# Substitutions in a nanobody designed against ribosomal protein S27AE

The target is ribosomal protein S27AE from Actinomycetes.

Target sequence: MSLLLARTNAEAHLYMELQPCGTCGATEFHPRSSVVMAEGDLASRYHGACPNCGTEREYTFRIPEDIIFPEADRVRFGADEPSELLDPGDWLWVADLYTRHTPADPGGLPDADRARFGRDLATAVAAIEEVLKFVPAGADQVPPEAFFSERGREVYATEPGRFRAARLKAVEYAYRELAEGFLG

Starting nanobody, numbered sequentially rather than by an antibody scheme: QVQLQESGGGLVQAGGSLRLSCAASGSGGRIDWMGWYRQAPGKEREFVAGIFYGGSAHYADSVKGRFTISRDNAKNTVYLQMNSLKPEDTAVYYCAVVVEVRYSDDDDDVDYYMYWGQGTQVTVSS

A model of the two together, with the target as the first chain:
Amino acid sequence: MSLLLARTNAEAHLYMELQPCGTCGATEFHPRSSVVMAEGDLASRYHGACPNCGTEREYTFRIPEDIIFPEADRVRFGADEPSELLDPGDWLWVADLYTRHTPADPGGLPDADRARFGRDLATAVAAIEEVLKFVPAGADQVPPEAFFSERGREVYATEPGRFRAARLKAVEYAYRELAEGFLG
Amino acid sequence: QVQLQESGGGLVQAGGSLRLSCAASGSGGRIDWMGWYRQAPGKEREFVAGIFYGGSAHYADSVKGRFTISRDNAKNTVYLQMNSLKPEDTAVYYCAVVVEVRYSDDDDDVDYYMYWGQGTQVTVSS
Repeated sequence: MSLLLARTNAEAHLYMELQPCGTCGATEFHPRSSVVMAEGDLASRYHGACPNCGTEREYTFRIPEDIIFPEADRVRFGADEPSELLDPGDWLWVADLYTRHTPADPGGLPDADRARFGRDLATAVAAIEEVLKFVPAGADQVPPEAFFSERGREVYATEPGRFRAARLKAVEYAYRELAEGFLG
Repeated sequence: QVQLQESGGGLVQAGGSLRLSCAASGSGGRIDWMGWYRQAPGKEREFVAGIFYGGSAHYADSVKGRFTISRDNAKNTVYLQMNSLKPEDTAVYYCAVVVEVRYSDDDDDVDYYMYWGQGTQVTVSS
């Protein structure tokens, strides 16, 4: 079985942040990283002990053959192809995570806080863009078969209407407008 | 930003030898891995050989015992010595490198980028 692709290093790090320790459920994880060869594939390997229980944790992802450079004014997790690591429900959950504490506007905030919230909103925009990659050409929603994770299926089951393309585009637009207000 | 300069390709008779070189510049970080892939007409690009910063080398089964990879870390240059060449080794050979980039002093702020050379033709006549 071939390794799953991490399309960008940001995607790899996000994926690992979302995985609870298999032994104790803790989410904190500060791995060491290296490049390895696995069955002729170049891969990034992340490993370390769970800080809560000491269980060794390890993740290995295929490194993409094409470079996706970070951009100064946006967050980018991948190119046009959908994620192999996170399904549409995971991505929507990420968008919610990064927006739950964002103030309604930047007024009165220190520059450092404005920059942090702006980057959080940019992350949420990127996550919504990732959900939209799962909408087939000509379709009006994310198909139910696109959900492959426990979290993603739960998000879908709770609020399936959130995965309509028109709704996702409206949310993306709103977050993008708000992010511009924070980032100036 | 990384620039790869390949050399050493050419035409050789079966049983002969060639030595490929690839010098990397402009990396902005440590070059963790350097290696070679090849692509014959009508075939998918395949791994040939790779070598890590510390010297650990890996080879495709089809070239083991005939090809030797080495690197000079001071010059950021990888070499592929190709002996006992066969017509089946005919391909465009691509240099590739993986660069580790750190964005901050934090251990978690590390990215890996793969860069490719333009390729050099190796033709082995029967």

All structures and binding effects below are computed predictions, and none is an experimental measurement.

## Candidate 1: D111Y

Each candidate is compared with the template, the best design so far, initially the starting nanobody. Here tyrosine replaces the binder's Asp111, a CDR3 residue resting against target Asn9.

Relative to the template, D111Y is predicted to make a far poorer binder. No reliable bound arrangement emerges, so the new contacts are unknown. The ring may be too bulky for this spot. The template stays.

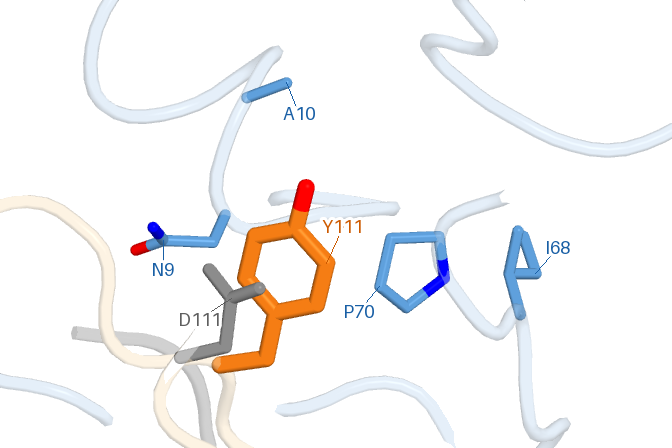
D111Y near target Asn9, Ala10, Ile68 and Pro70, with the old side chain gray, the new one orange and target residues blue. The close-ups each come from a single predicted structure, whose polar contacts are dashed; the text counts only contacts that most of the models share.

## Candidate 2: W33I + H58L

The binder's Trp33, in CDR1, lies against target Met37 and Leu42. Its His58, in CDR2, also touches Met37.

The paired substitutions greatly reduce predicted affinity. Ile33 meets target Val35 and Leu42 but not Met37, which Leu58 still reaches. Binder Phe52 loses Val35 and Met37, and binder Asp108 loses its hydrogen bond to target His30. Removing the rings may leave this hydrophobic patch poorly covered, though neither substitution can be blamed alone. Both are dropped.

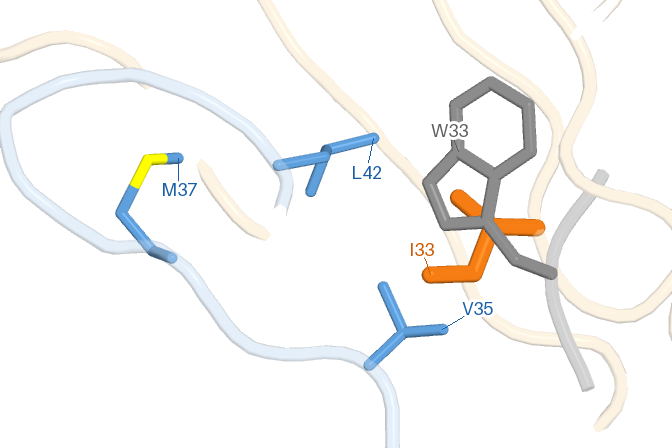
W33I with target Val35, Met37 and Leu42.

## Candidate 3: Y113L

In CDR3, the binder's Tyr113 leans on Ile67, Phe69 and Pro70 of a target loop.

Should Y113L be adopted, the target is expected to be held about equally tightly. Leu113 finds no lasting contact. However, binder Tyr103 settles against Pro70, Asp108 trades target His30 for His13, and Asp111 hydrogen-bonds to the backbone of target Asn9. These adjustments may offset the missing ring. Tyr113 is retained.

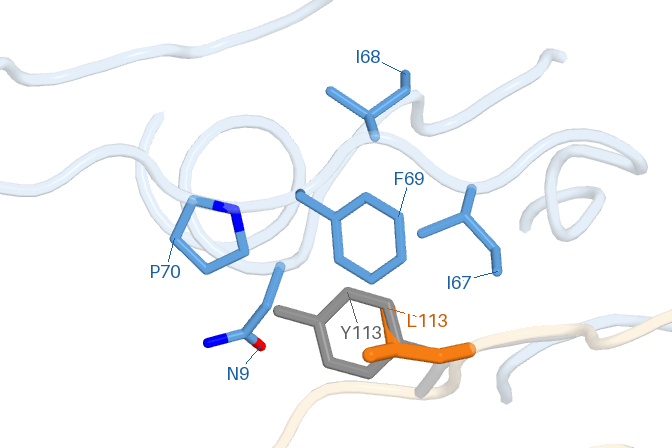
Y113L with target Asn9, Ile67, Ile68, Phe69 and Pro70.

## Candidate 4: F52Y + Y113L

The binder's Phe52, in CDR2, covers Val35, Val36 and Met37 on a target strand. Its substitution accompanies that of Tyr113, which touches target Ile67, Phe69 and Pro70.

Relative to the template, the pair gives a roughly equivalent binder in the prediction. Tyr52 keeps its nonpolar contact only with Val36 but hydrogen-bonds to the Met37 backbone, while Leu113 just grazes target Ile68. Since Y113L alone is neutral, F52Y appears to trade packing for a hydrogen bond of similar value. Neither is carried forward.

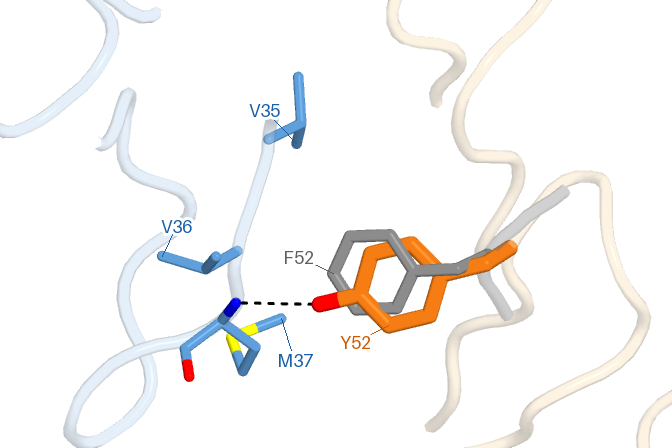
F52Y with target Val35, Val36 and Met37.

## Candidate 5: V110D

The binder's Val110, in CDR3, hydrogen-bonds through its backbone to His13 on a target helix.

The V110D substitution reduces predicted affinity. Asp110 loses that bond and only brushes target Asn9, His13 and Ser33, while binder Tyr112 loses touch with target Ser44. A backbone bond depends on the loop's shape, which another charge in this already acidic stretch may disturb. Val110 remains.

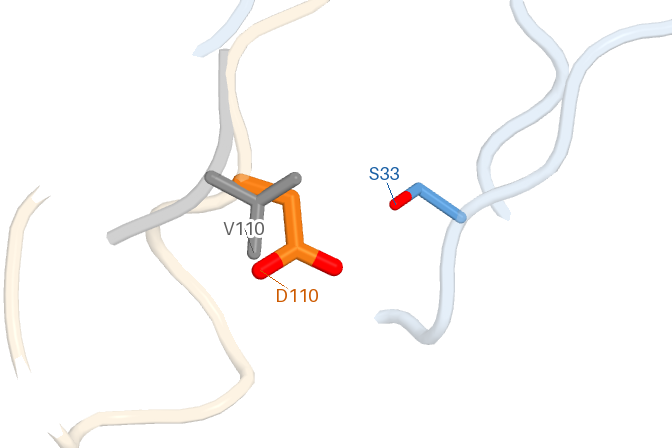
V110D with target Ser33.

## Candidate 6: V98Y

Near the start of CDR3, the binder's Val98 sits against target Val35.

Should V98Y be adopted, the target is expected to be held far more weakly. The complex cannot be modelled with confidence, so no contacts explain the result. Tyrosine is much larger than valine and may not fit. The template is unchanged.

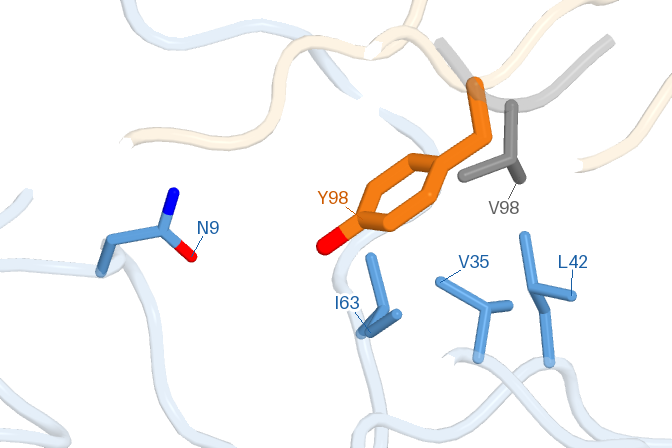
V98Y with target Asn9, Val35, Leu42 and Ile63.

## Candidate 7: D108N + M114R

Both positions belong to the binder's CDR3. Asp108 hydrogen-bonds to target His30, and Met114 rests on target Leu42.

Relative to the template, D108N + M114R makes a better predicted binder. Asn108 lies against target His13 and bonds through its backbone to Asn9 and His13. Arg114 keeps the Leu42 contact, forms a salt bridge with target Asp41 and hydrogen-bonds to the backbone of target Ile63. Binder Tyr37 also gains a hydrogen bond to Asp41, and binder Asp111 one to the Asn9 backbone.

Arginine seems well suited here because its hydrocarbon stem can cover leucine while its positive tip reaches an acid. Still, the gain cannot be divided between the substitutions. Both enter the template.

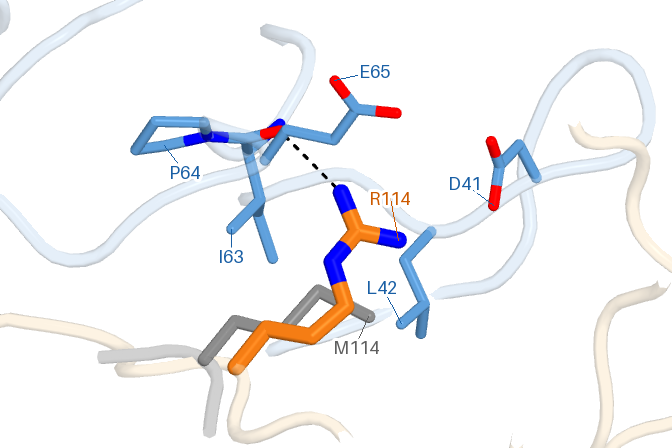
M114R with target Asp41, Leu42, Ile63, Pro64 and Glu65.

## Candidate 8: R114F

Phenylalanine replaces the binder's Arg114, which engages target Asp41, Leu42 and the Ile63 backbone.

The R114F substitution sharply reduces predicted affinity. Phe114 touches Leu42 and target Glu65 but cannot make arginine's polar bonds. Binder Tyr37 loses its bond to Asp41, and the salt bridges from binder Arg45 to Glu65 and from binder Asp107 to target Arg32 disappear. Arginine probably supports a wider polar network that a nonpolar ring cannot sustain, and it stays.

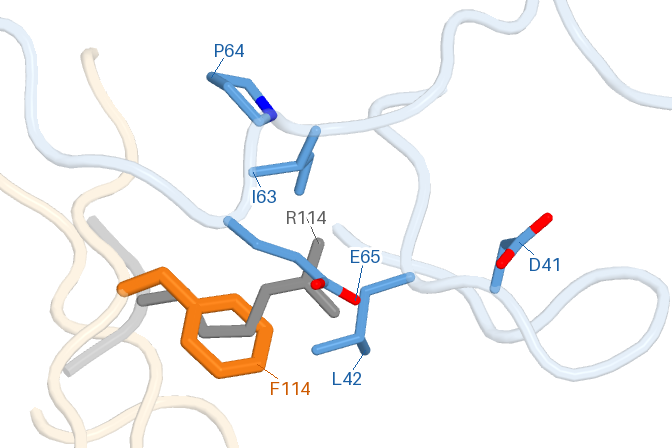
R114F with target Asp41, Leu42, Ile63, Pro64 and Glu65.

## Candidate 9: V98L

The binder's Val98, which touches target Val35, becomes leucine.

Should V98L be adopted, the target is expected to be held more tightly. Leu98 keeps Val35 and extends to target Leu42 and Ile63. Binder Tyr112 also reaches Ile63, though it gives up its bond to the backbone of target Ser33. Leucine's extra carbon probably fills a hydrophobic recess without tyrosine's bulk. Leu98 joins the template.

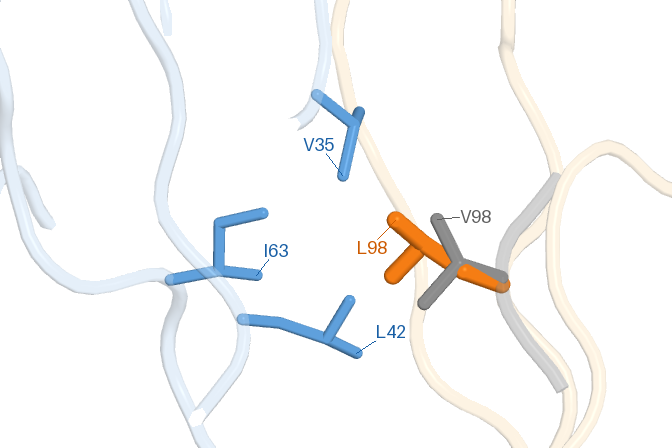
V98L with target Val35, Leu42 and Ile63.

## Candidate 10: L98F

Phenylalanine takes the place of the binder's Leu98 among target Val35, Leu42 and Ile63.

Relative to the template, L98F is computed to make a much poorer binder. Phe98 touches the same residues, and binder Arg114 gains a bond to the backbone of target Pro64. Yet binder Asn108 loses its backbone bond to target His13, Asp111 its bond to the target's Asn9 backbone, and Tyr37 its packing against target Asp41. The rigid ring may push neighbouring parts of the binder out of position. Leucine is kept.

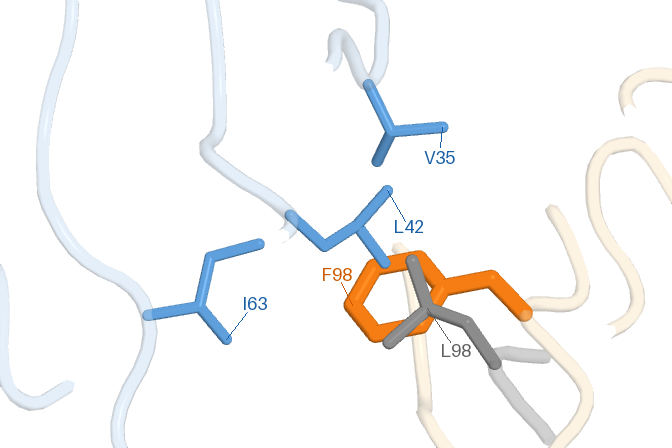
L98F with target Val35, Leu42 and Ile63.

## Candidate 11: Y103W

The binder's Tyr103, in CDR3, makes only glancing contact with target Pro70.

The Y103W substitution is essentially neutral for predicted affinity. Trp103 lies more fully against Pro70, as aromatic rings often do with proline, but this contact apparently adds little. The template keeps tyrosine.

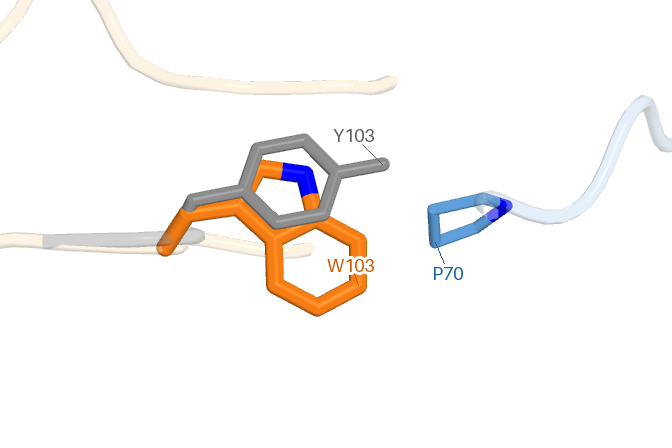
Y103W with target Pro70.

## Candidate 12: L98I

The binder's Leu98, in contact with target Val35, Leu42 and Ile63, is exchanged for its isomer.

Should L98I be adopted, the target is expected to be held much more weakly. Ile98 has the same partners, and binder Asp111 merely moves its hydrogen bond from the backbone of target Asn9 to the side chain. These contacts do not explain so large a loss. Isoleucine branches closer to the backbone, as valine does, and that shape may fit less well. Leu98 stays.

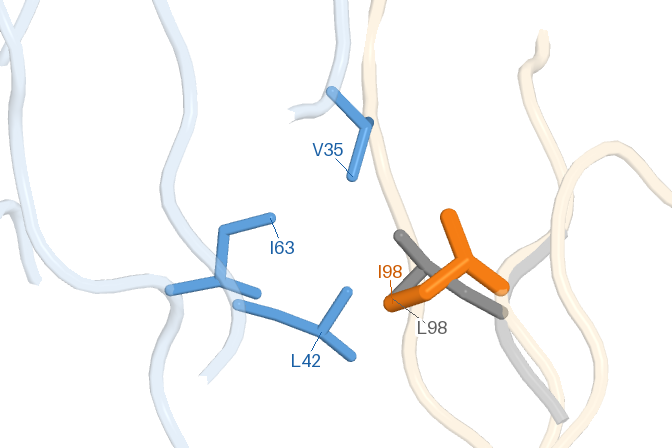
L98I with target Val35, Leu42 and Ile63.

## Candidate 13: V110L + Y113V

In the current template, binder Val110 only skims target Asn9, Ser33 and Tyr46, while binder Tyr113 rests on target Ile67 and Phe69.

Relative to the template, the pair makes a far poorer predicted binder. Leu110 forms a backbone hydrogen bond to Asn9, Val113 reaches only Ile67, and binder Asn108 loses its backbone bond to target His13. Leucine at 113 is tolerated in the starting design, so the lost ring is not a sufficient explanation. Either substitution might reshape CDR3, and both are discarded.

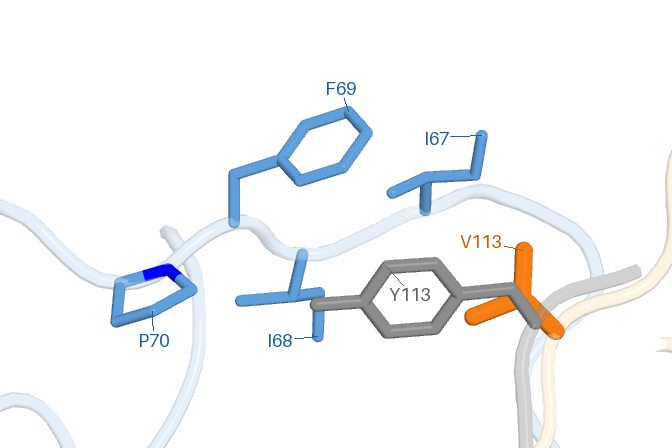
Y113V with target Ile67, Ile68, Phe69 and Pro70.

## Candidate 14: L98Y

Tyrosine now replaces the binder's Leu98, which adjoins target Val35, Leu42 and Ile63.

The L98Y substitution greatly reduces predicted affinity. Tyr98 retains those partners, and binder Asp111 gains a bond to target Asn9. However, binder Asn108 loses both its packing and its backbone bond with target His13, and binder Tyr112 loses its bond to the backbone of target Ser34. As with phenylalanine, the ring seems to be accommodated at the expense of the rest of CDR3. The template stands.

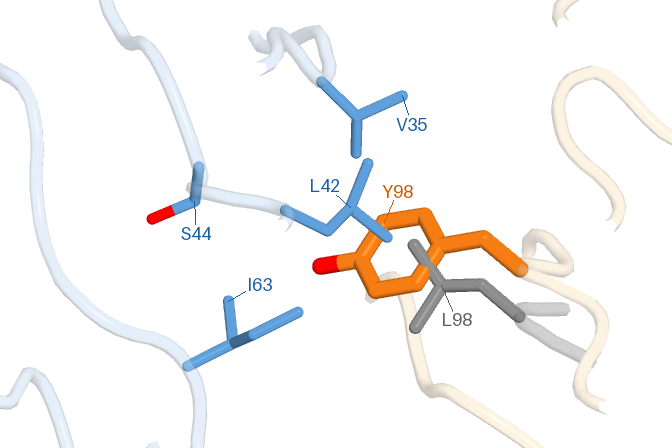
L98Y with target Val35, Leu42, Ser44 and Ile63.

## Candidate 15: D111N

The binder's Asp111 rests against target Asn9 and hydrogen-bonds to its backbone.

Should D111N be adopted, the target is expected to be held more tightly. Asn111 hardly contacts Asn9, while binder Tyr112 regains its bond to the backbone of target Ser33 and lets go of Ile63. The contacts offer no clear explanation. Asparagine removes a negative charge without tyrosine's bulk, which may ease repulsion within the acidic loop. It enters the template.

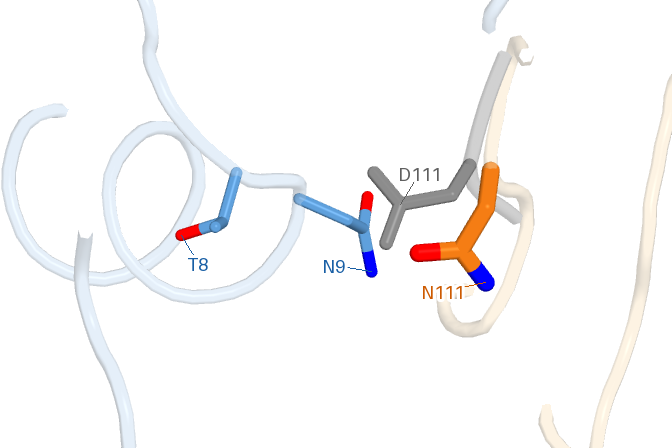
D111N with target Thr8 and Asn9.

## The final design: V98L + D108N + D111N + M114R

The best design overall is predicted to bind far better than the starting nanobody, with a confidently modelled interface.

Final sequence: QVQLQESGGGLVQAGGSLRLSCAASGSGGRIDWMGWYRQAPGKEREFVAGIFYGGSAHYADSVKGRFTISRDNAKNTVYLQMNSLKPEDTAVYYCAVLVEVRYSDDDNDVNYYRYWGQGTQVTVSS

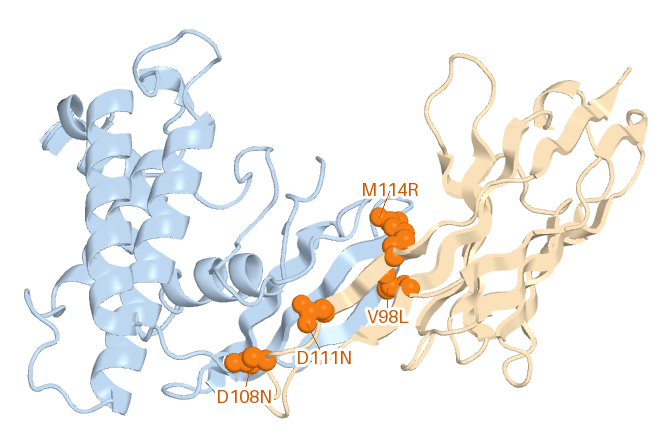
The whole final complex, with the target pale blue, the binder pale orange and side chains that differ from the start as orange spheres.

## What the predictions favor against this target

The predictions favor close hydrophobic coverage of target Val35, Met37, Leu42 and Ile63. Leucine fits best among the residues tried at binder position 98, where valine reaches less far and isoleucine and aromatic rings should be avoided. Binder Trp33, Phe47, Phe52 and His58 surround Met37, and replacing Trp33 and His58 together with aliphatic residues is costly.

The target's Asp41 and Glu65 favor positive and hydrogen-bonding partners. Binder position 114 prefers arginine to phenylalanine and engages Asp41 alongside Tyr37. Framework Arg45 and Trp116 hold Glu65, and binder Tyr112 bonds to the nearby strand at Ser33 and Ser34, although these residues are not varied here.

Near target Asn9 and His13, the favored binder has small, neutral asparagines at 108 and 111, with the benefit isolated only for 111. Aspartate at 110 and tyrosine at 111 are best avoided. The target loop from Ile67 to Pro70 seems more permissive, accepting tryptophan at binder position 103 or leucine at 113 without a gain, although V110L + Y113V is strongly disfavored.